The starting design was a 121-residue nanobody (VHH), modelled against a helical face of a bacteriocin immunity protein from Enterococcaceae.

Target sequence: MLDQRERSAQKIIHDLFNDLEKSKDSSFKDIQDVLMKVYQKLDDPKIEQAPLVNRLVNYISFTAITKKLKFSSMQNEWIMELSTIGRKAGLNGVYRSDYGDKNQF

Starting nanobody: QVQLVESGGGLVQAGGSLRLSCAASGFTFDEAFLYWYRQAPGKEREWVAAIASRGGYTRYADSVKGRFTISRDNAKNTVYLQMNSLKPEDTAVYYCNVKYFGSNGEGLNYWGQGTQVTVSA

Residues are numbered sequentially along each chain, without an antibody numbering scheme. All structures, and every gain, loss or lack of change described here, were estimated by computation and not measured.

At the centre of the interface, Phe33 of CDR1 lay against target His14, Phe17, Met36 and Tyr39. Binder Tyr35 and framework Trp47 met target Gln40, while the backbone of binder Glu31 hydrogen-bonded to target His14 and Asn18. CDR2 spread from target Phe17, Asn18, Glu21 and Lys22 across to Asp33, Met36, Lys37 and Gln40. In CDR3, Lys99 formed a hydrogen bond with target Gln10 and a salt bridge with target Asp43, and Phe101 covered an adjoining patch.

Each candidate was made from the current lead, the best design up to that point, and its mutations were carried forward only if it became the new lead.

## Candidate 1: A32L+G55K

This pair enlarged binder Ala32 and Gly55, which grazed target His14 and Glu21, respectively. Predicted affinity after A32L+G55K stood far below that of the starting design. No reliable pose emerged. One or both positions may have lacked room for a large side chain, or the CDR2 turn may have needed the flexibility of glycine.

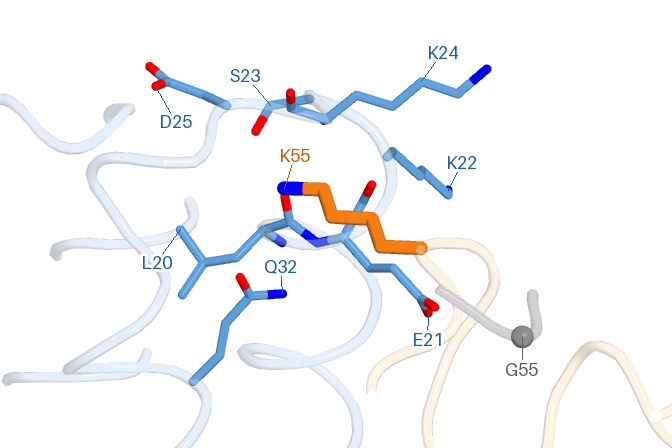
G55K superimposed on the earlier design's pose near target Glu21, Lys22 and Lys24, with the old side chain in gray, the new one in orange and target residues in blue. These views use one predicted model apiece and draw its polar contacts as dashes; the text counts only contacts that most of the models share.

## Candidate 2: S53A+Y57W

Binder Ser53 had hydrogen-bonded to target Asn18, and binder Tyr57 had rested on target Phe17, Asp33 and Met36, with a hydrogen bond to the aspartate. S53A+Y57W yielded a binder predicted to grip the target more firmly, and it became the lead.

Trp57 kept the tyrosine's contacts, whereas Ala53 only brushed target Asn18 and Glu21. Binder Arg54 gained a salt bridge to target Glu21, and binder Trp47 lost contact with target Gln40. The broader indole may have covered the patch better, but neither mutation was tested alone.

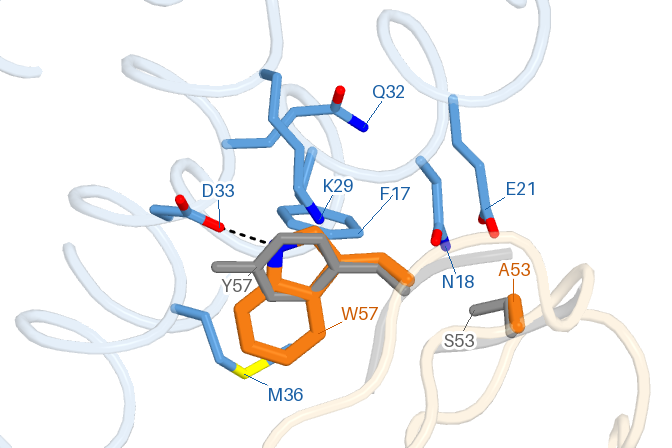
Y57W and S53A with target Phe17, Asn18, Glu21, Asp33 and Met36.

## Candidate 3: F33S+R59F

These mutations replaced the binder's central Phe33 ring and its Arg59, which touched target Lys37 and hydrogen-bonded to target Gln40. Following F33S+R59F, the modelled complex was far less stable than the current lead's. The binder could not be placed with confidence. Serine probably left the central hydrophobic patch uncovered, although losing the arginine may also have mattered.

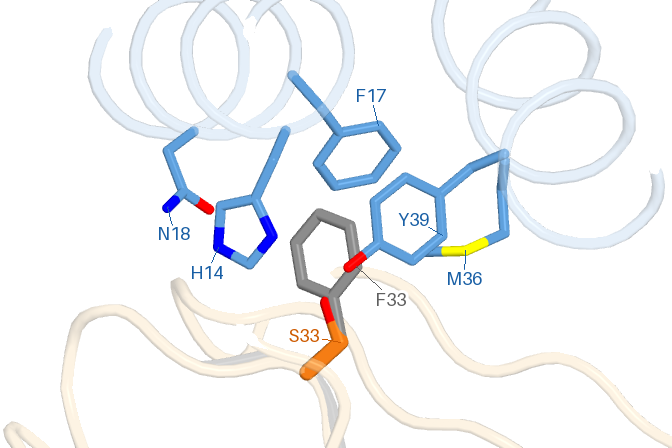
F33S superimposed on the earlier design's pose, with target His14, Phe17, Met36 and Tyr39.

## Candidate 4: F101Y

F101Y added a hydroxyl to binder Phe101, which lay against target Gln10, Lys11, His14 and Tyr39. For this variant, computed affinity stayed about level with the current lead's. Tyr101 kept those contacts and added a hydrogen bond to target Tyr39, which perhaps only repaid the cost of removing water from the hydroxyl.

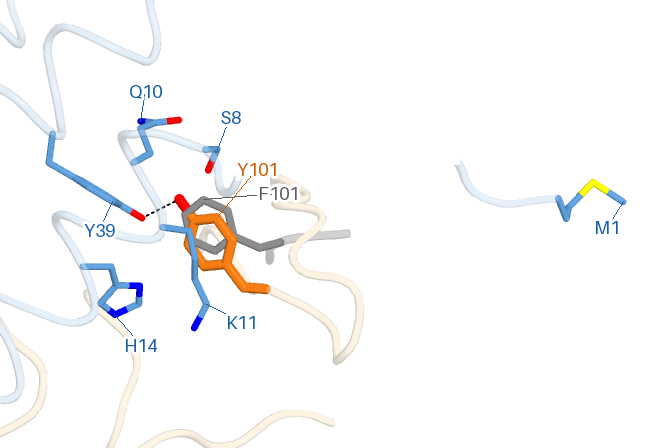
F101Y with target Gln10, Lys11, His14 and Tyr39.

## Candidate 5: E31A+R59Y

Binder Glu31 had bonded to target His14 and Asn18 through its backbone, while binder Arg59 had engaged target Lys37 and Gln40. The predicted affinity conferred by E31A+R59Y trailed that of the current lead.

Ala31 preserved the backbone bonds. Tyr59 exchanged the arginine's contacts for a hydrogen bond to target Asp33 and packing against target Met36, both of which binder Trp57 lost. The salt bridge from binder Arg54 also disappeared. Competition between the rings at 57 and 59 was a plausible cause, though a cost from E31A could not be excluded.

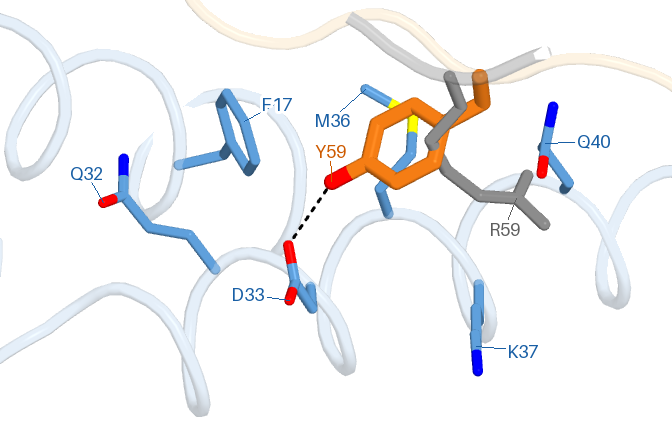
R59Y with target Asp33, Met36, Lys37 and Gln40.

## Candidate 6: F33L+A53S

Leucine replaced the binder's central Phe33, and serine returned in place of Ala53, which skimmed target Asn18 and Glu21. Expected affinity after F33L+A53S stood far below the current lead's. No dependable binding geometry was found. Because the starting design had accommodated Ser53, loss of the ring was the likelier cause.

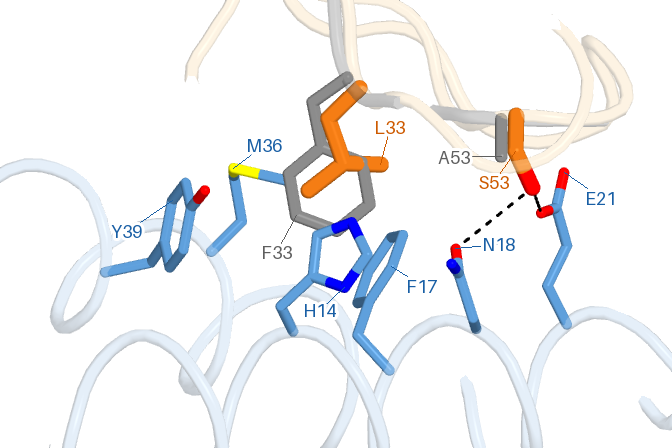
F33L and A53S with target His14, Phe17, Asn18, Glu21, Met36 and Tyr39.

## Candidate 7: G56S+F101W

Binder Gly56 had made a backbone hydrogen bond to target Glu21, and binder Phe101 had covered target Gln10, Lys11, His14 and Tyr39. G56S+F101W yielded a binder modelled to hold the target more firmly than the current lead, and both mutations were carried forward.

Ser56 kept the backbone bond and added packing and a side-chain hydrogen bond to target Glu21. Trp101 retained the ring contacts and bonded to target Tyr39, while binder Lys99 stopped packing against target Gln10. A bond to that tyrosine had not helped in candidate 4, so the serine or the larger ring surface seemed a better explanation.

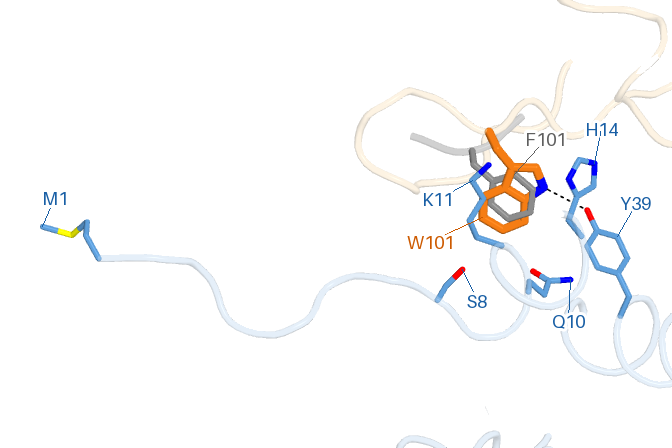
F101W with target Ser8, Gln10, Lys11, His14 and Tyr39.

## Candidate 8: G105H

G105H added a side chain to CDR3 Gly105, which had only glancing contact with target Lys11. Following the mutation, the complex was predicted to be about as stable as the current lead's. His105 found no lasting partner and probably faced solvent, although binder Lys99 regained its packing against target Gln10.

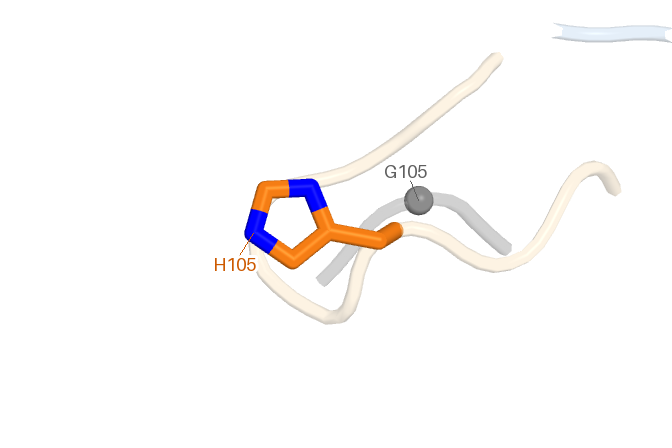
G105H, with no target residue near enough to be drawn.

## Candidate 9: F33L

Here leucine alone replaced binder Phe33, which spanned target His14, Phe17, Met36 and Tyr39. For the F33L variant, predicted affinity fell relative to the current lead. Leu33 still reached target Phe17 and Met36 but lost His14 and Tyr39, suggesting that hydrophobicity without the ring's breadth was insufficient. Renewed packing of binder Lys99 against target Gln10 did not make up the difference.

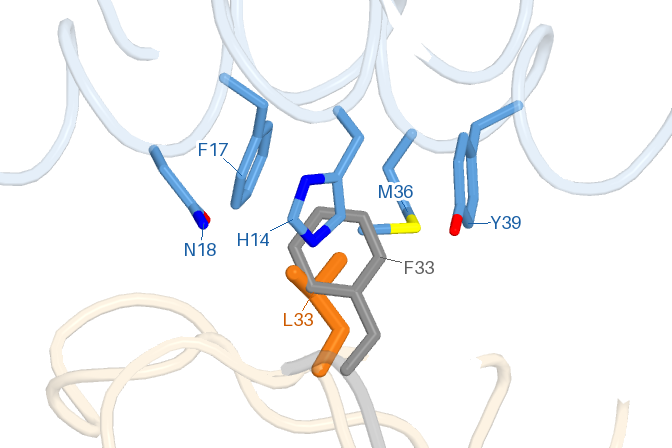
F33L with target His14, Phe17, Met36 and Tyr39.

## Candidate 10: S56Y+W57D

Binder Ser56 had hydrogen-bonded to target Glu21, and binder Trp57 had covered target Phe17, Asp33 and Met36. The computed affinity conferred by S56Y+W57D trailed the current lead's by a wide margin. The pose was uncertain. Aspartate would have removed hydrophobic surface and brought a negative charge near target Asp33, while tyrosine may have been too bulky at 56.

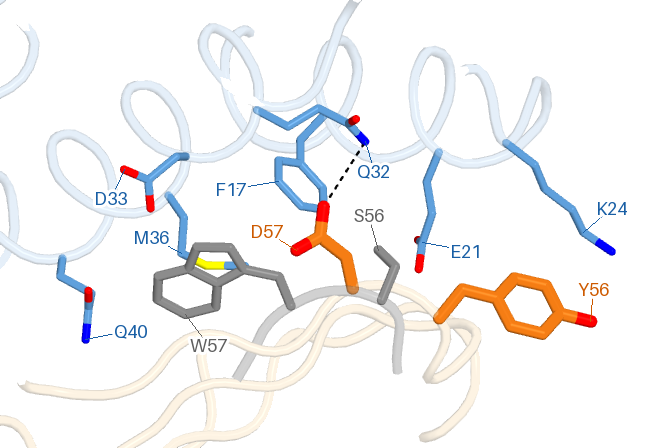
W57D and S56Y with target Phe17, Glu21, Asp33 and Met36.

## Candidate 11: W57I

W57I put a branched aliphatic side chain in place of the binder indole that lay on target Phe17, Asp33 and Met36 and hydrogen-bonded to the aspartate. Predicted affinity after W57I stood above that of the current lead, which this candidate replaced.

Ile57 gave up the hydrogen bond but kept the packing and also reached target Gln32. Binder Ala52 and Arg59 now contacted target Met36, and binder Trp47 returned to target Gln40. The smaller side chain apparently let its neighbours settle closer.

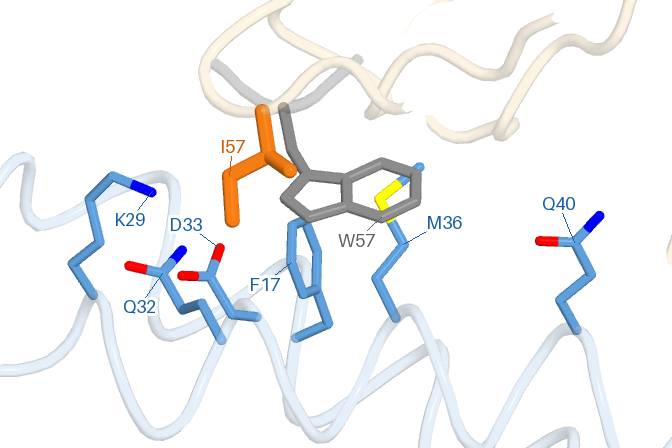
W57I with target Phe17, Gln32, Asp33 and Met36.

## Candidate 12: A52N+A53P

Binder Ala52 had nestled against target Phe17 and Met36, with binder Ala53 lightly touching target Asn18 and Glu21. Following A52N+A53P, the predicted complex was much less stable than the current lead's. No convincing pose was obtained. Asparagine may have been too large and polar for its site, and proline may have distorted CDR2.

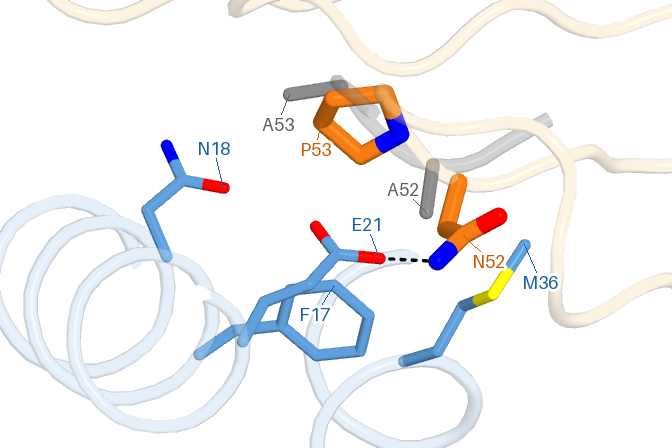
A52N and A53P with target Phe17, Asn18, Glu21 and Met36.

## Candidate 13: F33L

F33L again removed the binder ring from target His14, Phe17, Met36 and Tyr39, this time in the lead carrying Ile57. It yielded a binder expected to grip the target far less firmly than that lead. Unlike candidate 9, it had no well-defined pose. The two differed only at binder position 57, so the large tryptophan may previously have cushioned the loss.

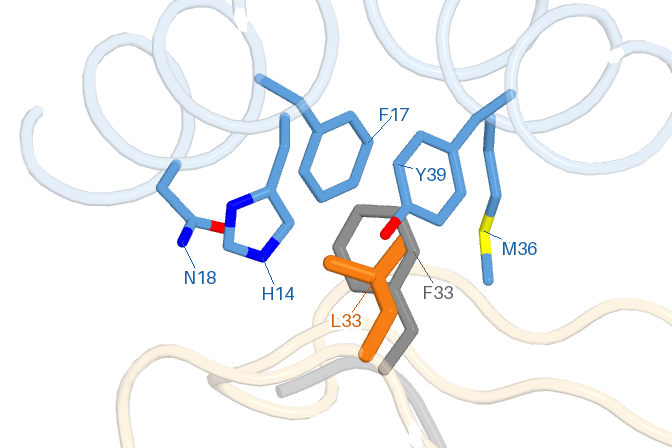
F33L with target His14, Phe17, Asn18, Met36 and Tyr39.

## Candidate 14: R54L+W101Y

Binder Arg54 had lain along target Glu21 and the like-charged Lys22, while binder Trp101 by now covered target Ser8, Gln10, Lys11, His14 and Tyr39. For the R54L+W101Y variant, modelled affinity stayed roughly level with the current lead's.

Leu54 kept the packing and the backbone bond to target Glu21, without the charge repulsion. Tyr101 still bonded to target Tyr39 but lost target Ser8 and Gln10. Either both mutations mattered little or their effects cancelled.

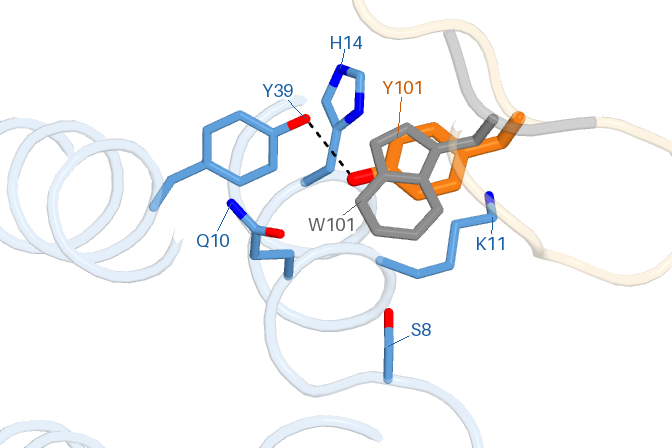
W101Y with target Ser8, Gln10, Lys11, His14 and Tyr39.

## Candidate 15: Y35F

Y35F removed the hydroxyl from binder Tyr35, which leaned on target Gln40. The predicted affinity it conferred approximately equalled the current lead's. Phe35 touched target Tyr39 as well as Gln40, while binder Ala52 lost target Met36 and binder Trp101 lost target Ser8. The hydroxyl appeared dispensable.

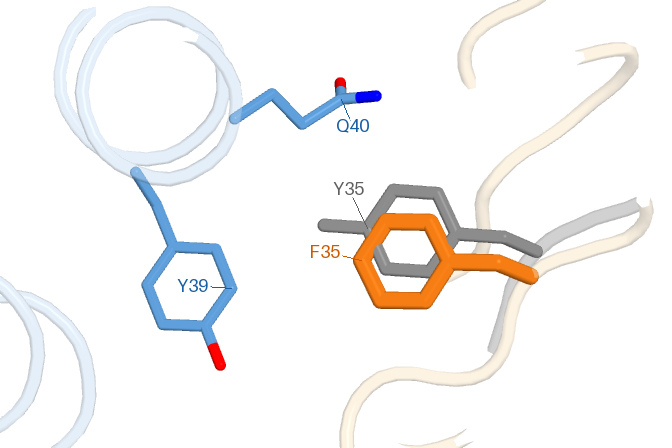
Y35F with target Tyr39 and Gln40.

## Candidate 16: Y35R+R59E

Binder Tyr35 and Arg59 had both engaged target Gln40, with the arginine also lying across target Met36 and Lys37. Computed affinity after Y35R+R59E stood about level with the current lead's.

Arg35 hydrogen-bonded to target Gln40 and formed a salt bridge with target Asp43. Glu59 kept the packing and paired with target Lys37, but sat near the like-charged target Asp33. Binder Ala52 and Trp101 lost the same contacts as in candidate 15. Repulsion and the cost of desolvating charges may have offset the new salt bridges.

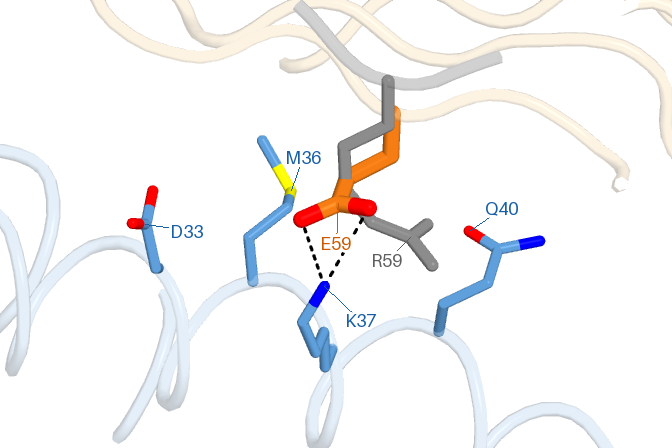
R59E with target Asp33, Met36, Lys37 and Gln40.

## Candidate 17: A50P+I57T

Binder Ala50 had scarcely reached target Met36, whereas binder Ile57 had contacted target Phe17, Gln32, Asp33 and Met36. Following A50P+I57T, the modelled complex was about as stable as the current lead's.

Pro50 grazed target Gln40. Thr57 held on to target Phe17 and Met36 and traded its other contacts for a hydrogen bond to target Lys29. Binder Ala52 and Trp101 again lost target Met36 and Ser8, respectively. Threonine's branched shape probably preserved the essential packing.

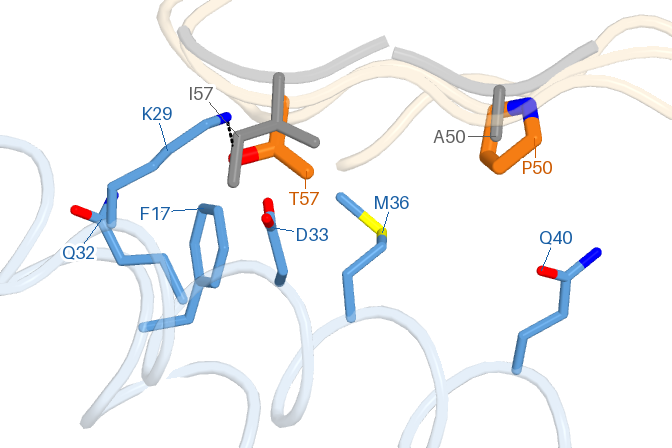
I57T and A50P with target Phe17, Lys29, Met36 and Gln40.

## Candidate 18: I57K+R59W

Binder Ile57 and Arg59 had flanked target Met36, the former also meeting target Phe17, Gln32 and Asp33, and the latter Lys37 and Gln40. For the I57K+R59W variant, predicted affinity fell steeply relative to the current lead.

Lys57 kept target Phe17 and formed a salt bridge with target Asp33, but left Met36 and approached the target's positive Lys29. Trp59 lay on target Phe17 and Met36, abandoning Lys37 and Gln40. The losses at binder Ala52 and Trp101 recurred. Disturbed packing and repulsion probably outweighed the salt bridge.

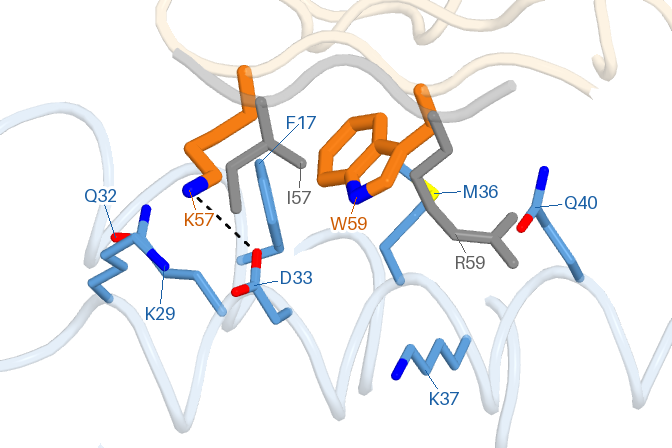
I57K and R59W with target Phe17, Lys29, Asp33, Met36, Lys37 and Gln40.

## Candidate 19: F33Y

F33Y added a hydroxyl to the binder ring seated among target His14, Phe17, Met36 and Tyr39. The expected affinity it conferred lagged far behind the current lead's. The nanobody adopted a different pose, with its Tyr33 against target Phe62 and Tyr99 and hydrogen-bonded to the latter's backbone. The original site probably had no room or partner for a buried hydroxyl.

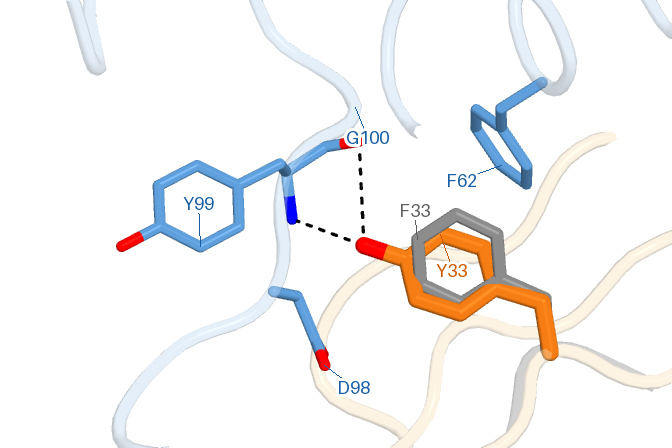
F33Y with target Phe62 and Tyr99, showing the earlier binder superimposed on the candidate's pose.

## The final design

Candidate 11 was the best design overall, differing from the start by S53A+G56S+Y57I+F101W. Its predicted affinity was far above the starting design's, and its interface was modelled with confidence.

Final sequence: QVQLVESGGGLVQAGGSLRLSCAASGFTFDEAFLYWYRQAPGKEREWVAAIAARGSITRYADSVKGRFTISRDNAKNTVYLQMNSLKPEDTAVYYCNVKYWGSNGEGLNYWGQGTQVTVSA

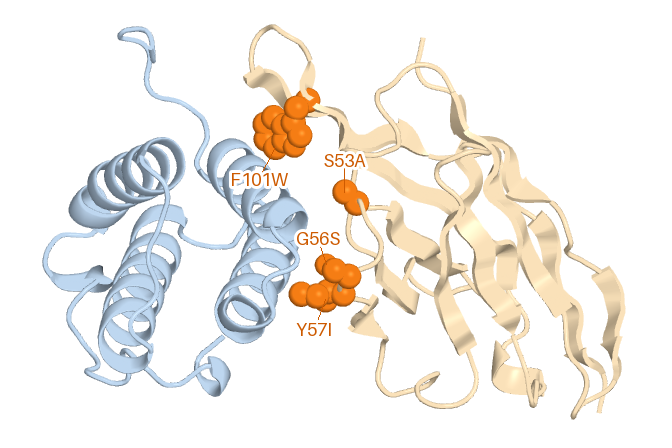
The whole final complex, with the target in pale blue, the binder in pale orange and the side chains that differ from the start as orange spheres.

## What the predictions favored

The clearest preference was for phenylalanine at binder position 33, spanning target His14, Phe17, Met36 and Tyr39. Even leucine and tyrosine lowered predicted affinity.

In CDR2, the predictions favored isoleucine at 57 over tryptophan for packing against target Phe17 and Met36, with threonine tolerated alongside A50P. They also favored small residues around it: alanine at 52 and 53, glycine at 55 and serine at 56, in a loop whose backbone and serine hydroxyl held target Glu21. Binder position 59 suited a flexible side chain reaching target Lys37, either arginine or, together with Y35R, glutamate.

In CDR3, position 101 accepted several aromatic rings against target Lys11, His14 and Tyr39, with tryptophan reaching furthest. Binder positions 35, 54 and 105 also tolerated the changes tried. The backbone bonds of binder Glu31 and the salt bridge from binder Lys99 to target Asp43 persisted, although their contributions were not tested.

The combinations to avoid were those with aromatics at binder 59, charges at 57, or larger residues at 32, 52, 53, 55 or 56, bearing in mind that all were tried only as paired mutations. Overall, extra hydrogen bonds and salt bridges did not reliably raise predicted affinity, and a close fit over the target's Phe17 and Met36 patch appeared to matter more.